Researcher: What is the target here?

Modeller: A DUF3077 domain-containing protein from the Pseudomonas aeruginosa group; the sequence may be only one domain of it. DUF marks a domain of unknown function.

Target sequence: MKDITTSEYSFDTCGEASKRQLLLSVKQGIDALDALENAVFLIGSAKEPIFSAAMGEQPLEHNPAWLVHHALQTAEAVIYGVIAGMEDKKEGSK

Researcher: The starting binder is an antibody Fv, a heavy and a light variable domain.

Starting heavy and light sequences: VH: EVKLEESGGGLVQPGGSMKLSCVASGFNPIKLIYNWVRQSPEKGLEWVAEIEEDFLTEVTYYAESVKGRFTISSDKSKRSVYLQMNNLRAEDTGIYFCSLERLNRWYWGQGTLVTVSS VL: QAVVTQESALTTSPGETVTLTCRSSTGDVLSGYQVNWVQEKPDHLFTGLIGGTSIRNPGVPARFSGSLIGDKAALTITGAQTDDEAIYFCALWAGNEYVFGGGTKLTVL

Structure prediction before any mutation:
């Protein structure tokens, strides 16, 4: 586990759609366990407003909905960086 | 290791139809972008079509030269992507490659030859 | 209609550093653009090298690196080897389609 680190993974399309430009990147070399703990935090934070909307307490739309979407997108990207790092280590050890 | 194996090419007359297949393996299914790319002596490498697979959505794109004649599709359960080619023309002749974009990395198959000739 | 331009041919020697470039007719190649580099060897054997601007595919030797230089994308081979003799294509997304360059034939003498 401590020998596994993230690989670079770029995400979050921005600007002109015709360019498919990616704004954010998961940094290469982050400890996989630390990265995954951050992903869990992001997912946990996103669950709260979703649950509140499901219970009828607060609607989830417009800016709050986009923040939840971005938190989940970021968590997903972090996990992809860890997966890529694990796959890259397997190829390098071959 | 990511592997892509194309099949279905061959000789076909102008106006005919053909369906290409690509079987993908060696990875867990996460967000995937499949492409068909063709190579000919006259035009070099030419992108043909793309299908972006996510859990609830599929988005397709086509080169202008093939719109209305070609259809890209996929079958997630078989890890397969297809290219249905209708109303084929001589200029569609080439080697057709399946490629996969996964985790910002781009993988290629070995190609299948399509010859459109009388 | 976007056009991607590459050097048609380059010659280098074993051990030398060589840089291939990739220019878009739609404007500068900027940070975050998804520039892909692929190597073609005989007979039509394509190997993906770089995704995004600089992300190396697994198993690709470290001597291959992707970057931006000025207004162009670049593929640099640091310490070229004789088996790097190949045709190198770049591609980028432009207006609902990928556009490939014409390819650079690299000769290593």

Researcher: Where does it sit, and how do we know?

Modeller: Nothing here is measured: every structure and every effect on binding is a computed prediction. Residues are numbered sequentially along each chain. In the model, the heavy chain covers a target helix with a greasy patch, Tyr80, Ile83 and Ala84, beside acidic Glu87 and Asp88. It also reaches Tyr9 and Ser10 on a strand. The light chain mostly covers the stretch from Ser18 to Leu22, which includes basic Lys19 and Arg20.

Researcher: Start with heavy Glu50Tyr, in CDR-H2. How does this design fare against the starting one?

Modeller: It is predicted to fare worse, so the start remains the current lead. Glu50 forms a salt bridge with target Arg20; Tyr50 makes only slight contact there. Heavy Glu101 picks up a salt bridge to Arg20 and light Tyr98 a hydrogen bond, but three light-chain contacts disappear, at Thr26, Gln34 and Gly95. A likely factor is that neutral tyrosine cannot replace glutamate's charge.

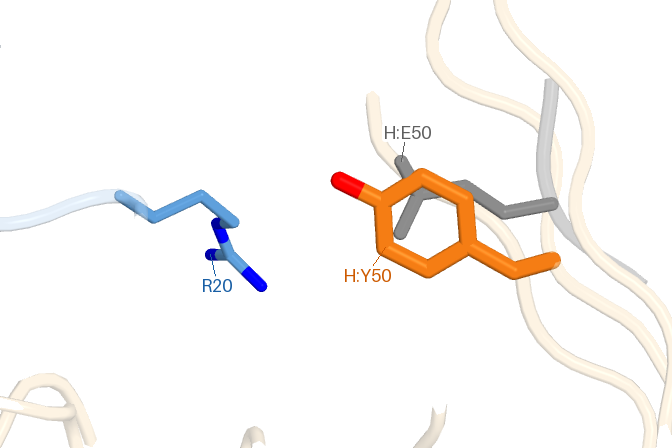
Heavy Glu50Tyr beside target Arg20, with the old side chain gray, the new one orange and the target blue. Here and below, any dashes link polar atoms that lie close in one sampled model; the text counts only contacts that most of the models share.

Researcher: Next, heavy Arg105Trp in CDR-H3. Would it outcompete the current lead?

Modeller: No, it would plausibly lose, and by a large predicted margin. Arg105 makes a salt bridge with target Asp88. The model does not settle on a placement for Trp105, but tryptophan carries no charge to offer the aspartate, which probably matters. The lead is unchanged.

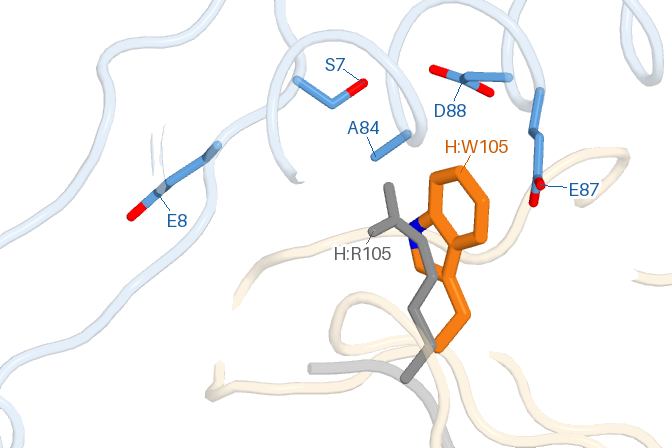
Heavy Arg105Trp near target Ser7, Glu8, Ala84, Glu87 and Asp88.

Researcher: On the light chain, take Gln34Leu in CDR-L1. Which ranks higher, this design or the current lead?

Modeller: The current lead is predicted to bind more strongly. The Gln34 side chain hydrogen-bonds to the backbone of target Arg20 and also packs against Leu22. Leucine is similar in size but nonpolar, so it cannot make that hydrogen bond, a plausible reason for the loss. Its own contacts are not modelled with confidence.

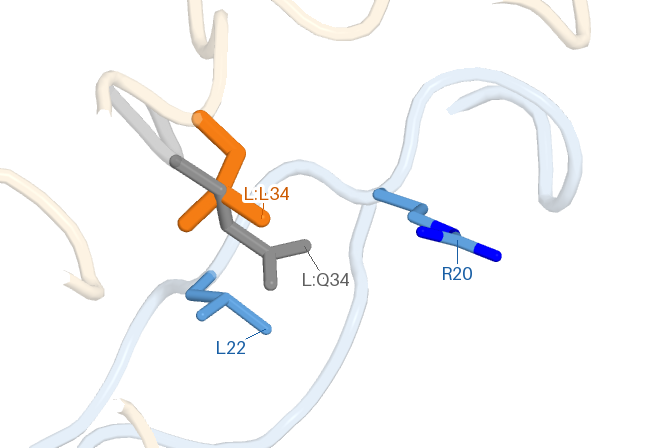
Light Gln34Leu near target Arg20 and Leu22.

Researcher: True or false: heavy Leu103Val, in CDR-H3, would cost the binder some of its binding?

Modeller: True; a large loss is predicted, and the lead stands. Leu103 packs against target Tyr9, Tyr80 and Ala84. Valine is still greasy but smaller, so it may fill this patch less well. Its placement is uncertain.

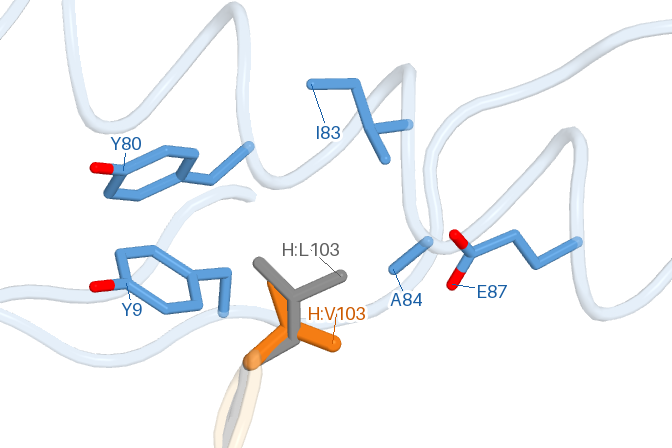
Heavy Leu103Val near target Tyr9, Tyr80, Ile83, Ala84 and Glu87.

Researcher: Same position, heavy Leu103Pro. Could that boost binding?

Modeller: No, it is expected to reduce it. The contacts at stake are again those of Leu103 with Tyr9, Tyr80 and Ala84, and nothing reliable is seen replacing them. Proline is also smaller than leucine, which may leave the patch less well covered. The current lead keeps Leu103.

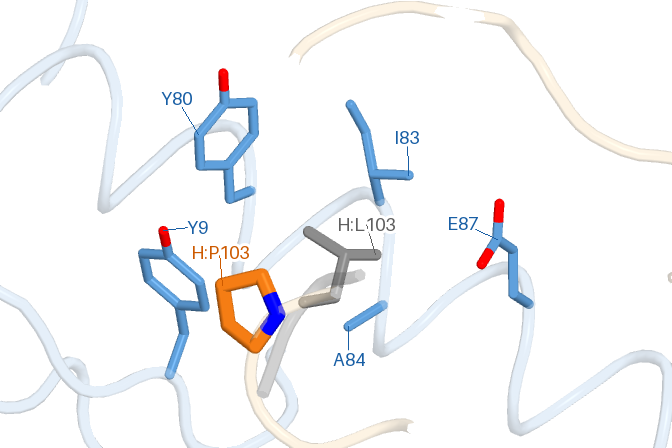
Heavy Leu103Pro, laid onto the earlier design's pose, near target Tyr9, Tyr80, Ile83, Ala84 and Glu87.

Researcher: Now two neighbours in CDR-L1 together: light Gly32Pro + light Tyr33Val. Is this design worth pursuing?

Modeller: Not for binding; it is predicted to be worse than the lead, which carries on unchanged. Gly32 shares a backbone-to-backbone hydrogen bond with target Leu22, while Tyr33 packs on Lys19 and Gln21. Neither replacement has a dependable pose. Valine is smaller than tyrosine and has no aromatic ring, which may weaken the packing, but the pair cannot say which edit does the harm.

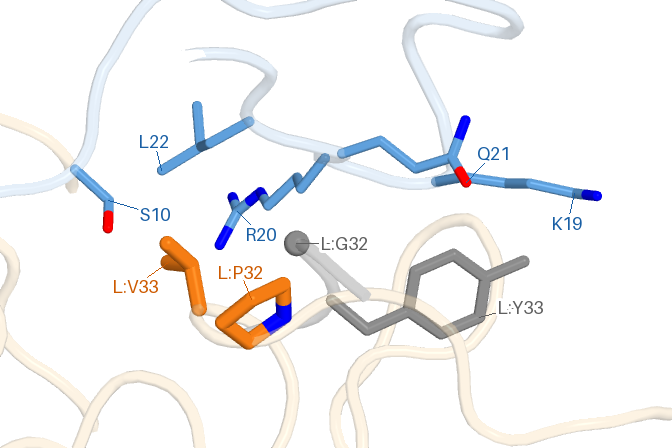
Light Gly32Pro + light Tyr33Val near target Ser10, Lys19, Arg20, Gln21 and Leu22.

Researcher: One residue earlier, light Ser31Lys. How does it compare?

Modeller: Worse, by prediction, so Ser31 stays in the lead. Ser31 uses its backbone, not its side chain, to hydrogen-bond to target Gln21. The new side chain might therefore seem harmless, yet lysine is long and charged, and may disturb the fit. The model gives no clear view of it.

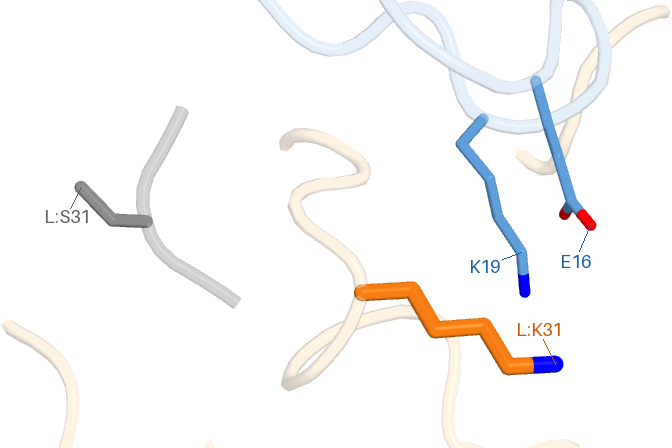
Light Ser31Lys, laid onto the earlier design's pose, near target Glu16 and Lys19.

Researcher: Then an edit on each chain: heavy Ile30Tyr + light Leu30Thr, in CDR-H1 and CDR-L1. Would this design beat the current lead?

Modeller: Plausibly not; it is predicted to lose. Heavy Ile30 packs on target Tyr80, whereas light Leu30 only grazes Gln21. Neither new residue is placed confidently. Giving up the isoleucine's greasy contact may be the larger cost, but the two edits were not separated. The lead is as before.

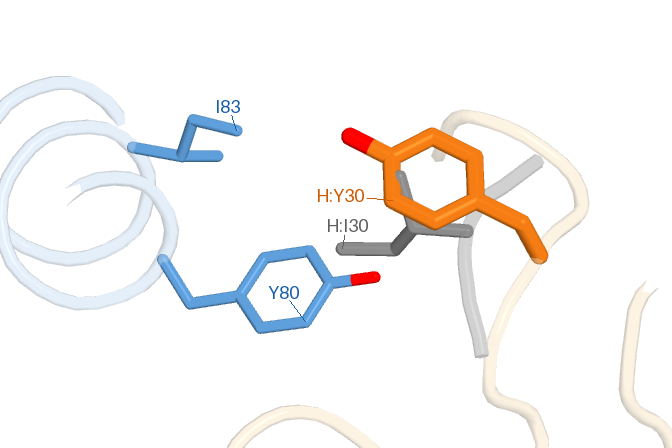
Heavy Ile30Tyr, from the paired design, near target Tyr80 and Ile83.

Researcher: Back to CDR-H3, with a partner in CDR-L3: heavy Leu103Arg + light Ala94Gly. How do this design and the lead rank?

Modeller: The lead ranks far higher in the predictions and is kept. Leu103 supplies the packing on Tyr9, Tyr80 and Ala84; light Ala94 has only a faint contact with Ser18. Arginine would bring a positive charge to a greasy patch, a likely handicap, though the pairing leaves the blame formally shared. Neither new residue has a clear pose.

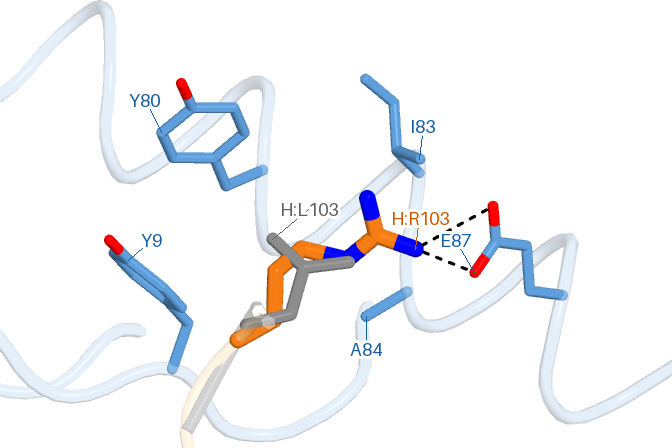
Heavy Leu103Arg, from the paired design, near target Tyr9, Tyr80, Ile83, Ala84 and Glu87.

Researcher: Light Gly32Phe, on its own. True or false: it costs binding?

Modeller: True, according to the predictions, and Gly32 is retained. That glycine sits where its backbone pairs with the backbone of target Leu22. Phenylalanine adds a bulky ring where there was no side chain at all, so crowding is a reasonable guess. The ring's actual position is unresolved.

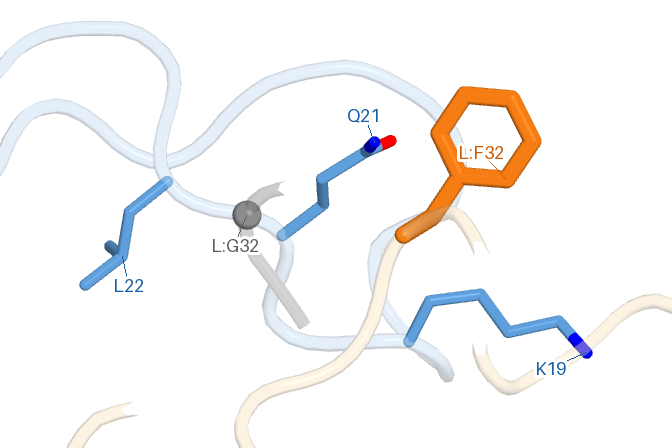
Light Gly32Phe, laid onto the earlier design's pose, near target Lys19, Gln21 and Leu22.

Researcher: Light Ser31Ala. Could it strengthen the binder?

Modeller: Probably not; binding is predicted to stay about level, so the lead does not change. The backbone hydrogen bond to target Gln21 is present before and after. That fits a position where the side chain contributes little, provided it stays small and uncharged.

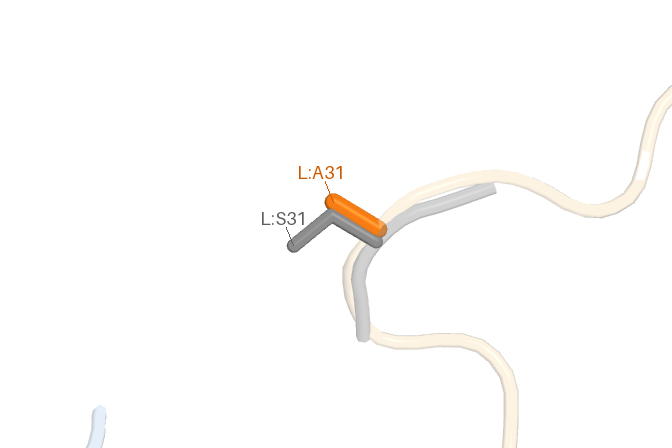
Light Ser31Ala, with no target residue close enough to be drawn.

Researcher: Heavy Trp106Phe, in CDR-H3. Worth pursuing?

Modeller: Yes, it is predicted to bind better, and Phe106 becomes part of the current lead. The contacts do not explain why. Neither Trp106 nor Phe106 touches the target steadily, and the model even loses heavy Leu103's packing on Tyr9 and light Gly95's backbone hydrogen bond with Ser18.

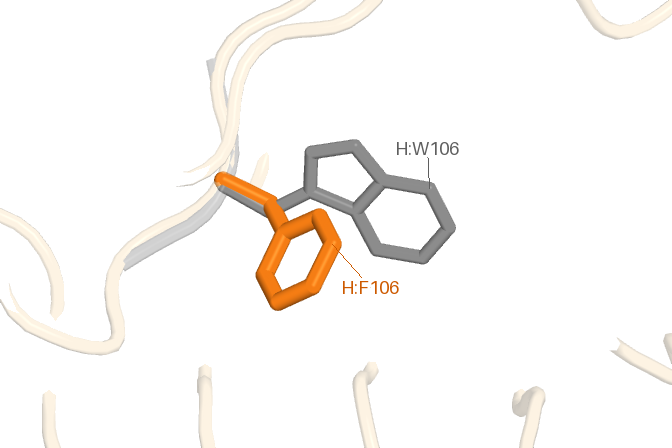
Heavy Trp106Phe, with no target residue close enough to be drawn.

Researcher: On that lead, heavy Asn28Leu + heavy Arg102Tyr, in CDR-H1 and CDR-H3. How does the pair fare?

Modeller: Better, by prediction, and both edits join the lead. Asn28 has no steady target contact, while Leu28 packs on Ile83, greasy against greasy. Arg102 has a salt bridge with Glu87; Tyr102 replaces it with a hydrogen bond and packing on the same residue. The new packing may help, but the gain belongs to the pair, not to either edit alone.

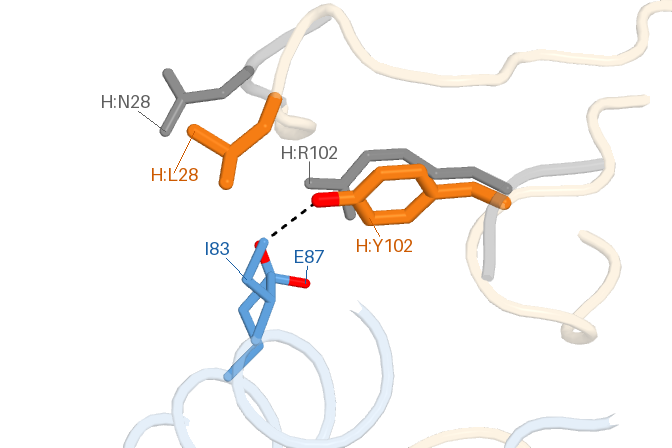
Heavy Asn28Leu + heavy Arg102Tyr near target Ile83 and Glu87.

Researcher: Now heavy Leu28Asn + light Ser54Lys, which restores the original heavy residue and changes CDR-L2. Would it outcompete the current lead?

Modeller: No, it is expected to lose, so Leu28 and Ser54 stay. Asn28 now hydrogen-bonds to target Glu87 but gives up the packing on Ile83. Lys54 gains a salt bridge with Glu8, which Ser54 only brushes. On paper these are fair contacts, yet they do not make up the difference. Losing leucine's greasy surface may be why, though the edits are not separated.

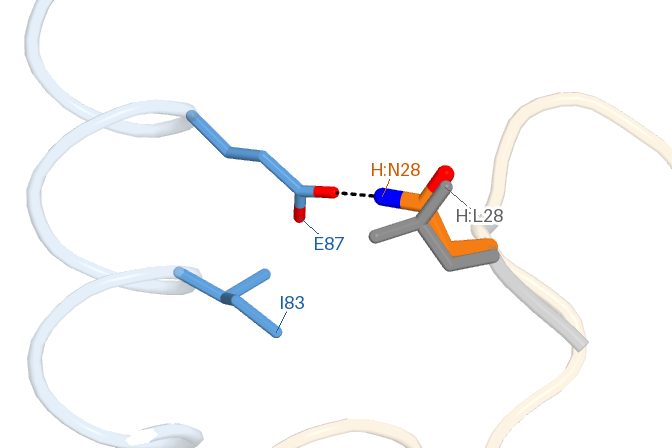
Heavy Leu28Asn, from the paired design, near target Ile83 and Glu87.

Researcher: Heavy Glu53Gln, in CDR-H2. Which ranks higher?

Modeller: Neither; the two are predicted to be about equal, and the lead keeps Glu53. Neither residue has a steady contact with the target, so removing this charge would not be expected to change much.

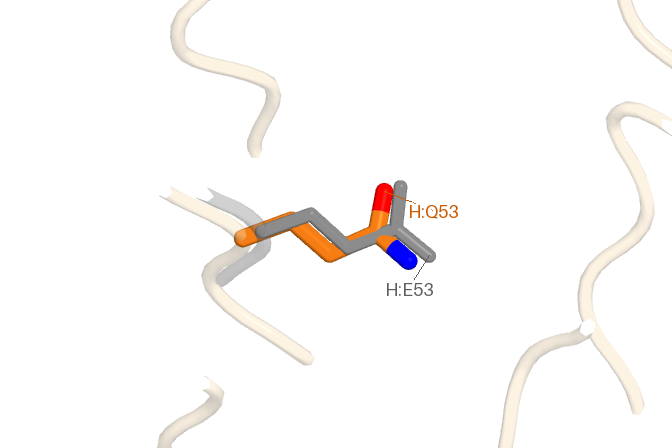
Heavy Glu53Gln, with no target residue close enough to be drawn.

Researcher: Light Tyr98Leu, in CDR-L3. True or false: it costs the binder some binding?

Modeller: False; a gain is predicted, and Leu98 enters the lead. Tyr98 makes only a marginal contact with target Arg20, and Leu98 makes none that lasts. The improvement shows up elsewhere: light Thr26 gains a hydrogen bond to Lys19, and light Asn96 packs on Ser18. How the edit leads to those changes is not clear from the contacts.

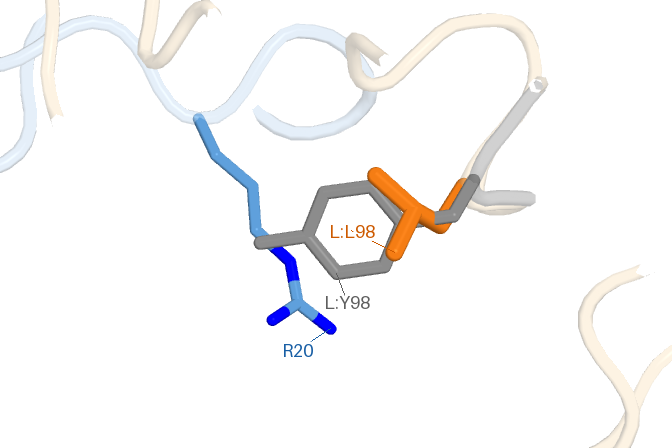
Light Tyr98Leu near target Arg20.

Researcher: With Leu98 in place, try heavy Leu28Asn + light Ser54Lys again. Could the pair boost binding now?

Modeller: No, it is again predicted to reduce it, and the lead is kept. The exchange is the same: packing on Ile83 gives way to a hydrogen bond with Glu87, while Lys54 gains its salt bridge with Glu8. The lost greasy contact remains a plausible cause, still without separating the two edits.

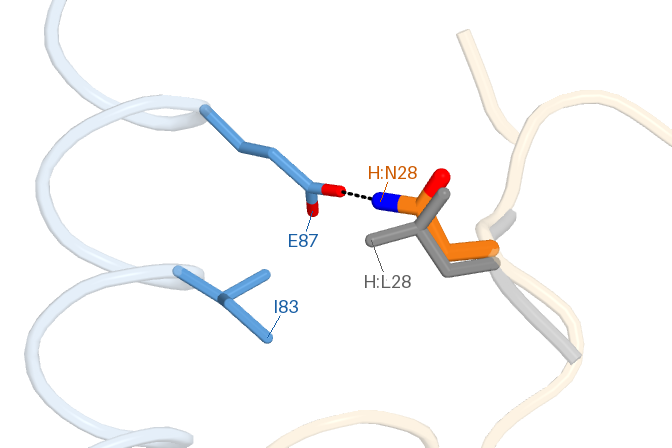
Heavy Leu28Asn, from the paired design on the later lead, near target Ile83 and Glu87.

Researcher: So which design is best overall?

Modeller: The lead carrying heavy Asn28Leu, Arg102Tyr and Trp106Phe with light Tyr98Leu. It is predicted to bind far better than the start, through a confidently modelled interface.

Final heavy and light sequences: VH: EVKLEESGGGLVQPGGSMKLSCVASGFLPIKLIYNWVRQSPEKGLEWVAEIEEDFLTEVTYYAESVKGRFTISSDKSKRSVYLQMNNLRAEDTGIYFCSLEYLNRFYWGQGTLVTVSS VL: QAVVTQESALTTSPGETVTLTCRSSTGDVLSGYQVNWVQEKPDHLFTGLIGGTSIRNPGVPARFSGSLIGDKAALTITGAQTDDEAIYFCALWAGNELVFGGGTKLTVL

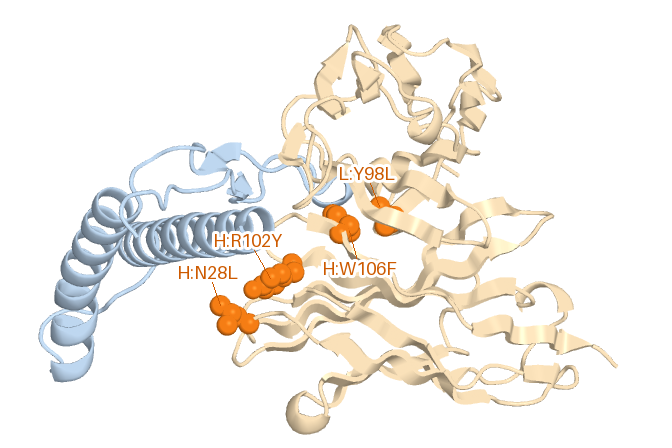
The whole final complex, target pale blue and binder pale orange, with the side chains that differ from the start as orange spheres.

Researcher: What does this target want from a binder?

Modeller: The predictions favor a greasy centre on the heavy chain. Leucine at 103 suits Tyr80, Ile83 and Ala84; valine, proline and arginine all do worse there, the arginine alongside a light-chain edit. Isoleucine at 30 and leucine at 28 extend that surface, though the evidence for both comes from paired edits.

Around it, charges should be matched: a acidic residue at heavy 50 for Arg20, and a basic one at heavy 105 for Asp88. Tyrosine at heavy 102 appears to suit Glu87, again judged only as part of a pair.

On the light chain, keep glutamine at 34 for its polar side chain and glycine at 32 for its lack of one. Position 31 tolerates serine or alanine, but not lysine. Tyr33 probably deserves keeping, though it was changed only together with Gly32.

Avoid swapping out a matched charge, putting bulk into the tight light-chain loop, or counting on an added salt bridge to rescue a design: Lys54 gains one, and its pair still loses twice. Also leave room for surprises, since heavy Phe106 and light Leu98 help in the predictions without a steady target contact of their own.